# A nanobody against an AcrR family regulator

The target is an AcrR family transcriptional regulator from Actinomycetospora: MSHPVSHPVSTREAILAGAEGVLVRRGVDAASVGELAEAAGVTRPTVYAHFPGGKADVVAALVARVRDDVLAAQEIRDTADPLAIARRAITDYLDLTVRHRRVLEVLAQLARTDPAYSSVQAELLDRVHRRNARFLTRLAAEGRAAPVMAPMHVSEAITGVVRRFAERIDEDPEVRGDLVEAAVAAYVALGGLRPCE

The starting nanobody, numbered sequentially along its chain: EVQLLESGGGLVQPGGSLRLSCAASGRTSGIIMMAWFRQAPGKERELVSEIWDDGETNYADSVKGRFTISRDNSKNTLYLQMNSLKPEDTAVYYCNAAQEPGGKLYIYWGQGTLVTVSS

A model of the two together, with the target as the first chain:
Amino acid sequence: MSHPVSHPVSTREAILAGAEGVLVRRGVDAASVGELAEAAGVTRPTVYAHFPGGKADVVAALVARVRDDVLAAQEIRDTADPLAIARRAITDYLDLTVRHRRVLEVLAQLARTDPAYSSVQAELLDRVHRRNARFLTRLAAEGRAAPVMAPMHVSEAITGVVRRFAERIDEDPEVRGDLVEAAVAAYVALGGLRPCE
Amino acid sequence: EVQLLESGGGLVQPGGSLRLSCAASGRTSGIIMMAWFRQAPGKERELVSEIWDDGETNYADSVKGRFTISRDNSKNTLYLQMNSLKPEDTAVYYCNAAQEPGGKLYIYWGQGTLVTVSS
Repeated sequence: MSHPVSHPVSTREAILAGAEGVLVRRGVDAASVGELAEAAGVTRPTVYAHFPGGKADVVAALVARVRDDVLAAQEIRDTADPLAIARRAITDYLDLTVRHRRVLEVLAQLARTDPAYSSVQAELLDRVHRRNARFLTRLAAEGRAAPVMAPMHVSEAITGVVRRFAERIDEDPEVRGDLVEAAVAAYVALGGLRPCE
Repeated sequence: EVQLLESGGGLVQPGGSLRLSCAASGRTSGIIMMAWFRQAPGKERELVSEIWDDGETNYADSVKGRFTISRDNSKNTLYLQMNSLKPEDTAVYYCNAAQEPGGKLYIYWGQGTLVTVSS
């Protein structure tokens, strides 16, 4: 239960925030518009006023927000140092994953049975993996990396680490610093990144 | 294994044009990126341009708008069209390829071809 803030959350935002917990806890199929409304402190008609398609529109809005955030890649700082770039990228990726952990879990549930969401998940994963793989491939071409496996597989492995660590950070934010360092170390090892000297 | 052989280098006056070629031979399946690098005397080797297996291209700022990278898959040949050449483009140009044929990344280099831009 949270206290009111000086600028209250909009009704639309309250519905989206409440929905994340309900959808994760109940599963997408079992969750009802009534439960979404209750979690947001509103009525069913109010949910439909903001989301005419009901649950489907709420889910689509949550997924679209994550998709937009993931696809809007963070600006890479002006540095030629591969280790500094990797640290920034891994830190940002971990923080993004923590921020969207619940909705990413909902998307994974939907993707197992719904082709439209399977396509969305595939697009998001492809963008993440292609960007990471191309970064490592370019560094390898320059002699600054020697990945221990295919760059696509390095990216897949790091995504697994980031997802697990995001889960732990969500449960206990105090471990973030240690887990950021561990994720960076794992990426450096798997990517075979060489210090800039 | 992949072998890369560059050609098309030479002496050209400022403002002139050259077209570099890089023939790839051997087991070329699984090439995901090809690129041109160059190394001027006394300088570090630098990326000039790259082309990915989906057709996406990138260029160094110093050559953008003057150079065009392309690939002819039927001939397994990479090209670099160099227009409006400047003395600072003088370098040995190297063909590079990245190959990922089964969970392992392999990097190949050609022997280089010299481009000299001089009056």

Every structure and binding effect here is a computed prediction, not a measurement.

1. Once we replace L with F at position 105 and I with L at position 107, both in CDR3, the binder is predicted to grip the target more tightly than the starting design does. F105 keeps the leucine's contacts with target T137, P147 and P151 and adds A140 and A150, while L107 still rests against target A140 and A141. Binder D53 gains a salt bridge to target R130, though binder G103 loses its backbone hydrogen bond to target A150. Wider nonpolar coverage may help, but neither replacement is isolated. This variant becomes our reference, the best design so far.

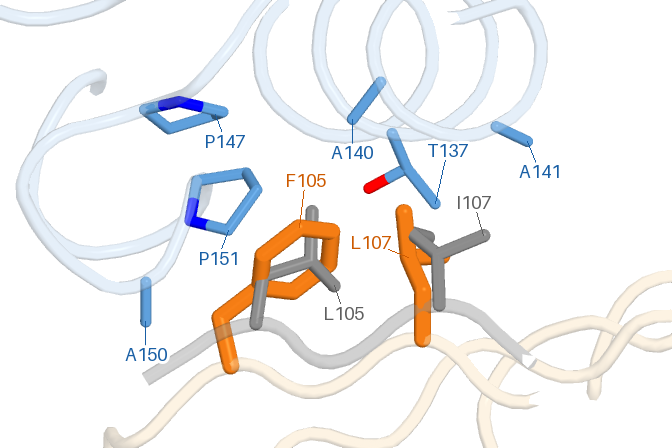
L to F at position 105 and I to L at position 107, with old side chains gray, new ones orange, and target T137, A140, A141, P147, A150 and P151 blue. These views use one predicted model apiece and draw its polar contacts as dashes; the description keeps to bonds found in a majority of the models.

2. With N to G at position 58 and G to E at position 103, the modelled hold is neither firmer nor looser than the reference's. CDR2 gives up only a glancing contact with target R138, and E103 settles against target H153. Binder E44 also comes near target E197, a possible source of repulsion. We keep the reference.

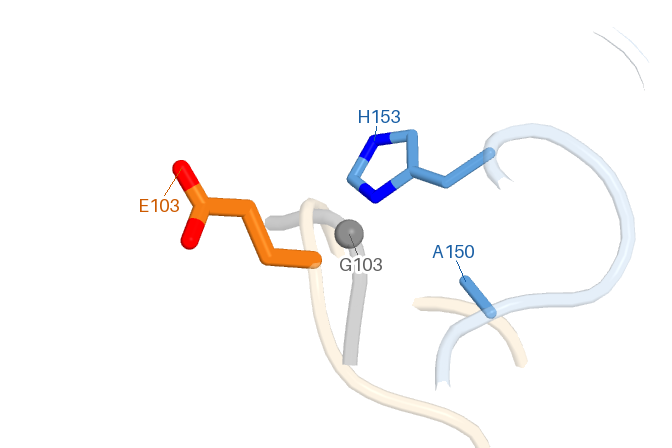
G to E at position 103, with target A150 and H153.

3. Our model suggests that D to E at position 54, E to W at 56, N to Y at 96 and L to Y at 107 together severely hinder recognition. No reliable complex emerges. In the reference, CDR2's D54 forms salt bridges with target R130 and R134, and E56 with R134. Disturbing these while putting large rings near target A141 may be too much.

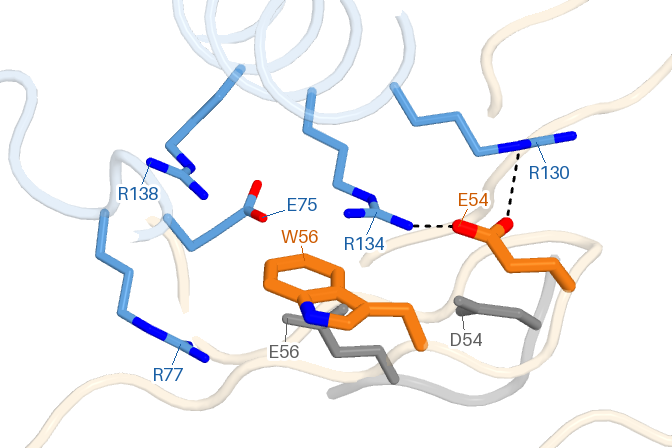
D to E at position 54 and E to W at position 56, with target R130, R134 and R138.

4. The variant with W to Y at position 52, N to D at 96, G to P at 103 and F to G at 105 is predicted to reduce affinity sharply, and its placement is uncertain. Glycine removes the ring that spanned the target's nonpolar patch, proline constrains CDR3, and the tryptophan against target R134 and T137 is gone. Any of these could contribute.

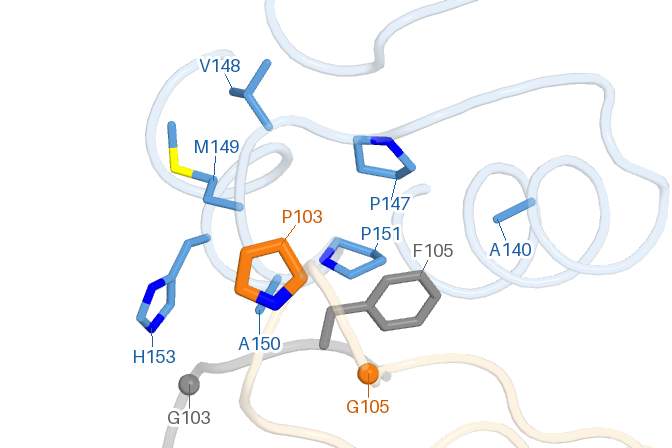
F to G at position 105 and G to P at position 103, laid onto the earlier design's pose, with target P147, A150, P151 and H153.

5. G to E at position 103 with K to L at 104 gives a predicted loss of affinity. E103 again lies against target H153, and L104 only brushes target A150, as the lysine did. These contacts do not explain the loss, and the reference stays.

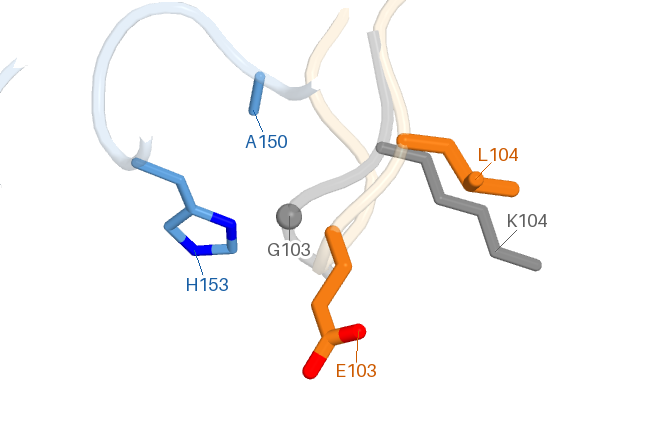
G to E at position 103 and K to L at position 104, with target A150 and H153.

6. Once we make E to D at position 50 and F to M at 105, the binder is expected to grip more loosely than the reference. The shorter D50 in CDR2 still pairs with target R138, but M105 misses target A140 and A150. Binder G103 regains its backbone bond, while D53 loses its bridge to target R130. Either the shorter acid or the flexible methionine could be responsible.

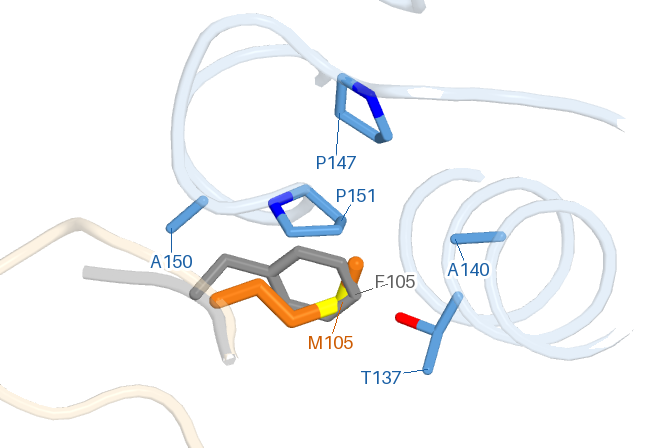
F to M at position 105, with target T137, A140, P147, A150 and P151.

7. With D to Q at position 54 and F to L at 105, the computed hold is far looser than the reference's, with no dependable binding geometry. Leucine served at 105 in the starting design, so suspicion falls on the neutral glutamine, which cannot form salt bridges with target R130 and R134.

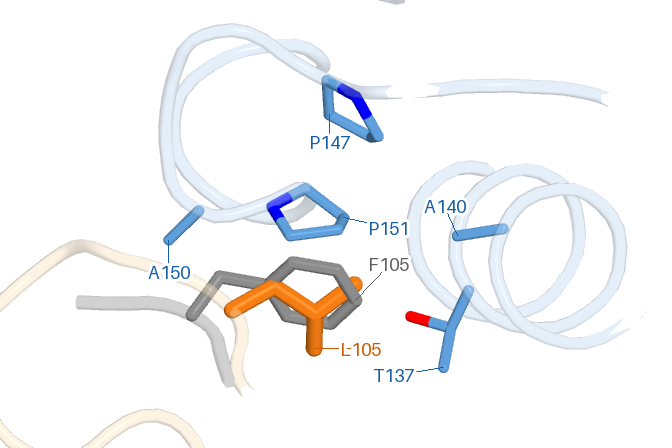
F to L at position 105, with target T137, A140, P147, A150 and P151.

8. Our model suggests that I to V at position 32, F to L at 105, Y to F at 106 and L to I at 107 together leave recognition about unchanged. V32 in CDR1 only grazes target T137, and F106 makes no lasting contact. L105 covers less surface and D53 loses target R130, but binder E100 meets target P151 and G103 recovers its backbone bond. These may offset each other, so the ring at 105 seems dispensable. The reference stays.

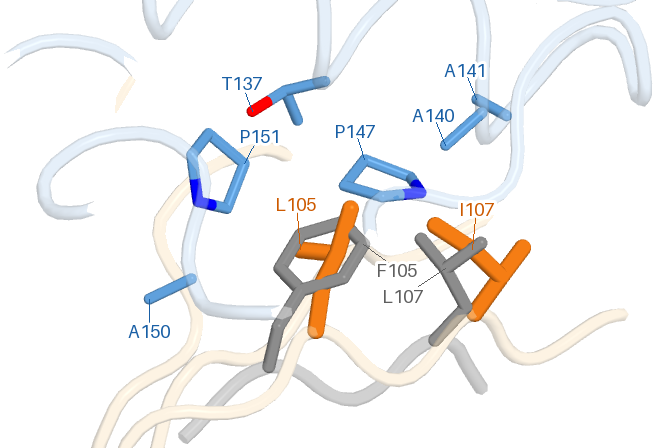
F to L at position 105 and L to I at position 107, with target T137, A140, A141, P147 and P151.

9. The variant with D to Y at position 54, G to H at 103, K to M at 104 and F to W at 105 is predicted to reduce affinity. Y54 leans on target R130 without the acid's salt bridges, and D53 loses its own to target R130 and R134. W105 gives up target T137, while H103 and M104 offer little. A new bridge from binder D61 to target R77 apparently cannot compensate.

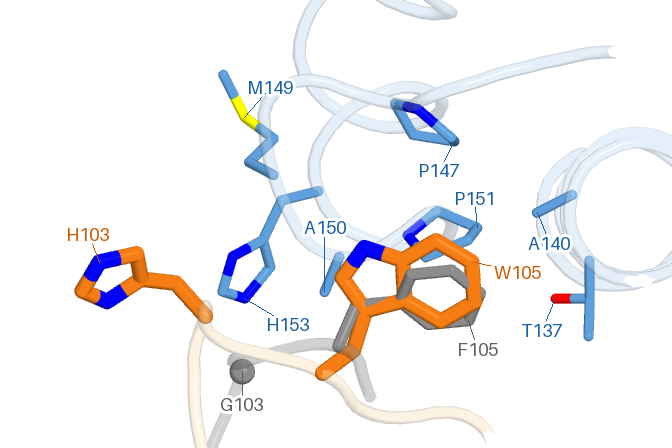
F to W at position 105 and G to H at position 103, with target A140, P147, A150, P151 and H153.

10. E to D at position 100 with L to F at 107 gives a large predicted loss of affinity, and the model cannot place the binder reliably. E100 in CDR3 had only faint contacts, while L107 lay against target A140 and A141. As with tyrosine earlier, a ring may fit poorly there.

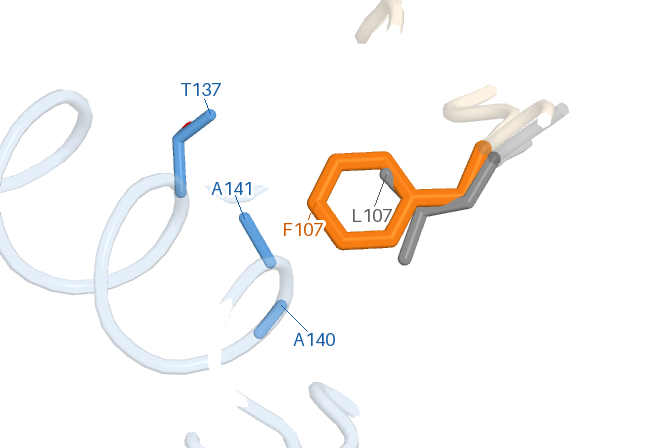
L to F at position 107, with target T137, A140 and A141.

11. Once we make I to V at position 32, E to V at 100, G to E at 103 and F to L at 105, the binder is predicted to grip more tightly than the reference. V100 nestles against target A150 and P151, which plausibly suit a small hydrophobic side chain better than an acid. E103 hydrogen bonds to target H153 and, backbone to backbone, to A150. V32 remains peripheral, L105 covers less than the ring did, and D53 loses target R130. Only V100 is untried elsewhere, but the gain may need the combination. All four replacements enter the new reference.

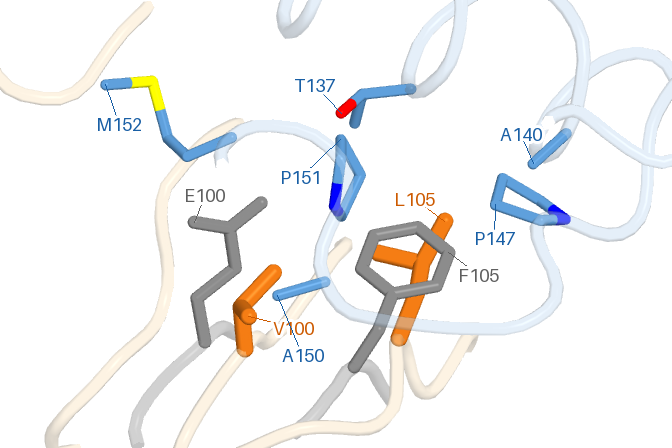
F to L at position 105 and E to V at position 100, with target T137, P147, A150 and P151.

12. With M to L at position 34, N to G at 58, G to R at 102 and E to G at 103, the modelled hold matches the reference's. L34, G58 and R102 make no persistent contact. G103 loses the bond to target H153 but keeps the backbone bond to A150, suggesting that the glutamate side chain is optional. Binder M33 gains target T137 as V100 loses target P151. We keep the reference.

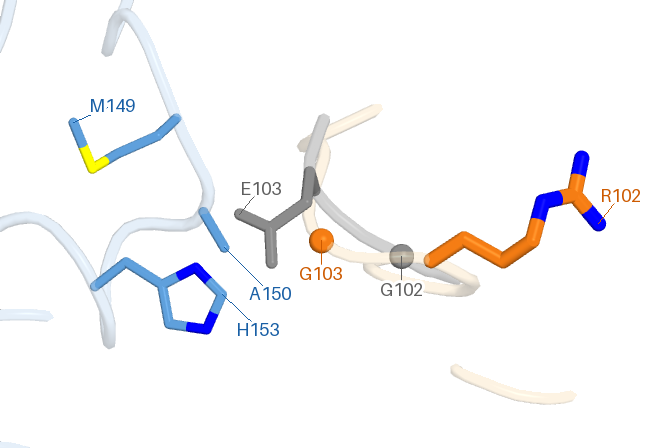
E to G at position 103 and G to R at position 102, with target M149, A150 and H153.

13. Our model suggests that W to H at position 52, E to Y at 56, A to D at 98 and V to P at 100 together greatly hinder recognition, leaving no trustworthy complex. The variant removes an acid paired with target R134, shrinks the ring beside it, adds charge near target T137 and stiffens CDR3. We cannot separate these effects.

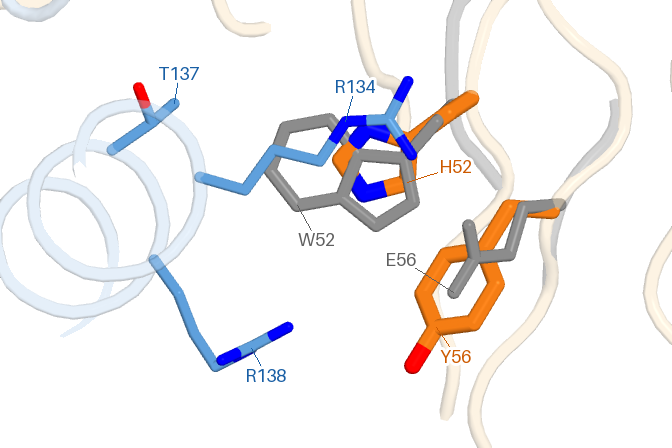
W to H at position 52 and E to Y at position 56, laid onto the earlier design's pose, with target R134, T137 and R138.

14. The variant with N to R at position 58 and L to D at 105 is predicted to reduce affinity sharply, again without a credible placement. Aspartate would bring charge against target P147 and P151, which cannot balance it, and R58 might repel target R138.

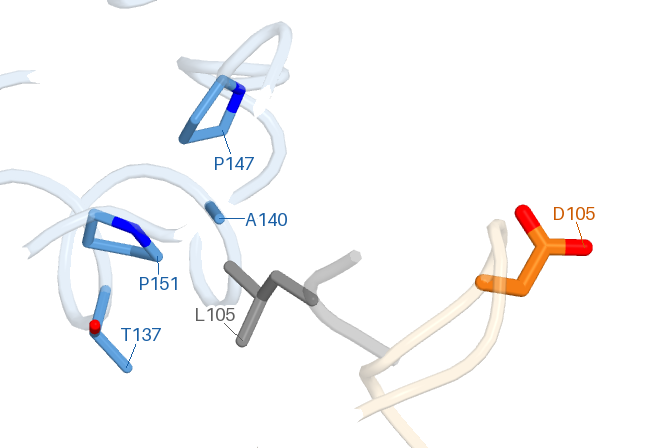
L to D at position 105, laid onto the earlier design's pose, with target T137, A140, P147 and P151.

15. E to I at position 103 with L to G at 107 gives a large predicted loss of affinity. I103 keeps the backbone bond and loses target H153, a loss tolerated in variant 12. That points toward G107, which scarcely reaches target A140 and A141. Binder F37 also loses target A141, V100 loses A150 and D53 loses R134, apparently outweighing new contacts from N96 and L105.

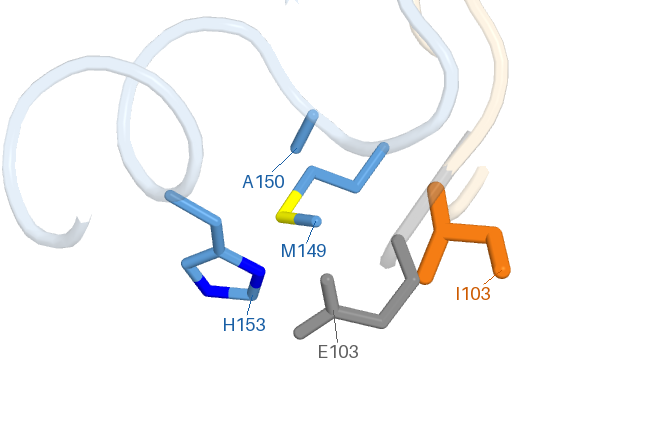
E to I at position 103, with target M149, A150 and H153.

16. Once we make D to E at position 54 and V to L at 100, the binder is expected to grip more loosely than the reference. L100 meets target A150 and P151 as valine did, but E54 pairs with target R130 instead of R134. Binder D53 also loses target R134, and L105 loses P147. The longer side chains may nudge the interface out of register.

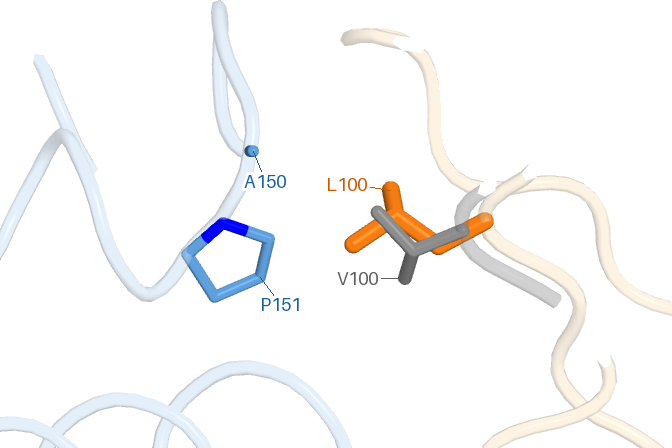
V to L at position 100, with target A150 and P151.

17. With E to S at position 103 and L to D at 105, the computed hold is far looser than the reference's, and the binding geometry is unresolved. Position 103 has tolerated glycine, whereas both variants carrying D105 fare badly, so charge on the nonpolar patch is the likelier cause.

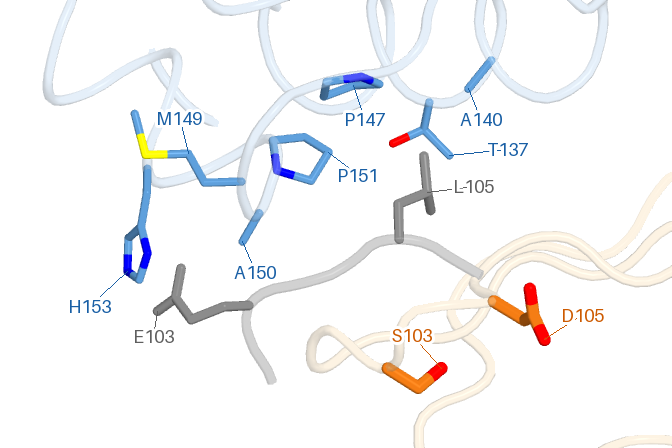
E to S at position 103 and L to D at position 105, laid onto the earlier design's pose, with target T137, P147, P151 and H153.

18. Our model suggests that W to H at position 52, P to A at 101, G to R at 102 and K to L at 104 together enhance recognition. H52 stays against target R134 and leaves T137, which binder M33 now contacts. Binder D54 adds a salt bridge to target R130, although D53 and E56 lose theirs to R134 and V100 loses target A150. A101 and R102 make no lasting contact, and L104 just skims target V148. The contacts do not clearly explain the gain, and H52 and L104 both appeared in weaker variants, so context seems to matter. All four replacements are kept.

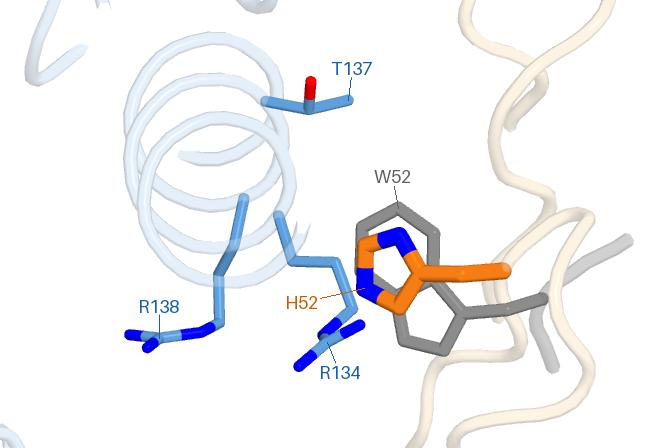
W to H at position 52, with target R134, T137 and R138.

Variant 18 is the best design overall, with a confidently modelled interface and predicted binding far better than the start's. Relative to the start, it carries V32, H52, V100, A101, R102, E103, L104 and L107.

Its sequence is: EVQLLESGGGLVQPGGSLRLSCAASGRTSGIVMMAWFRQAPGKERELVSEIHDDGETNYADSVKGRFTISRDNSKNTLYLQMNSLKPEDTAVYYCNAAQVARELLYLYWGQGTLVTVSS

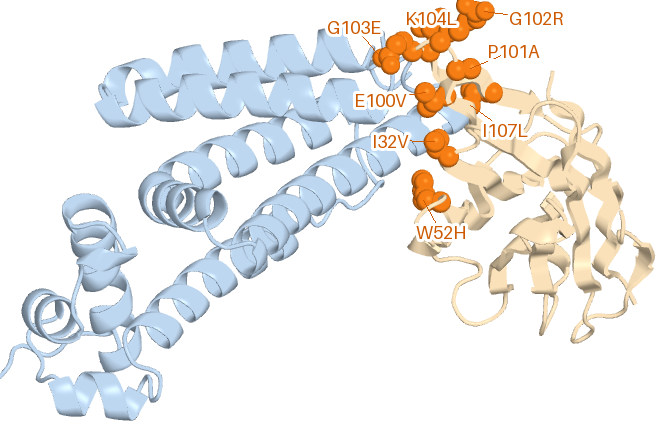
The final complex, with the target pale blue, the binder pale orange and side chains that differ from the start as orange spheres.

So what does this target want? Along its helical arginines, the predictions favor acids in CDR2: E50 for target R138 and D54 for R130 and R134, with E56 and H52 lying against R134. Every variant that replaces E50, D54 or E56 fares worse, though always alongside other replacements.

On the neighboring, largely nonpolar surface, the predictions favor medium-sized hydrophobic side chains. Leucine or phenylalanine at 105 covers target T137, P147 and P151, and leucine or isoleucine at 107 covers A141. Binder M33 adds contact with target T137, while framework F37 and L47 meet the target around E142. Valine is favored at 100, although its contacts vary. Position 103 offers its backbone to target A150, with glutamate optionally reaching H153.

The predictions argue against aspartate or glycine at 105, aromatic rings or glycine at 107, and giving up the acids that face the target's arginines.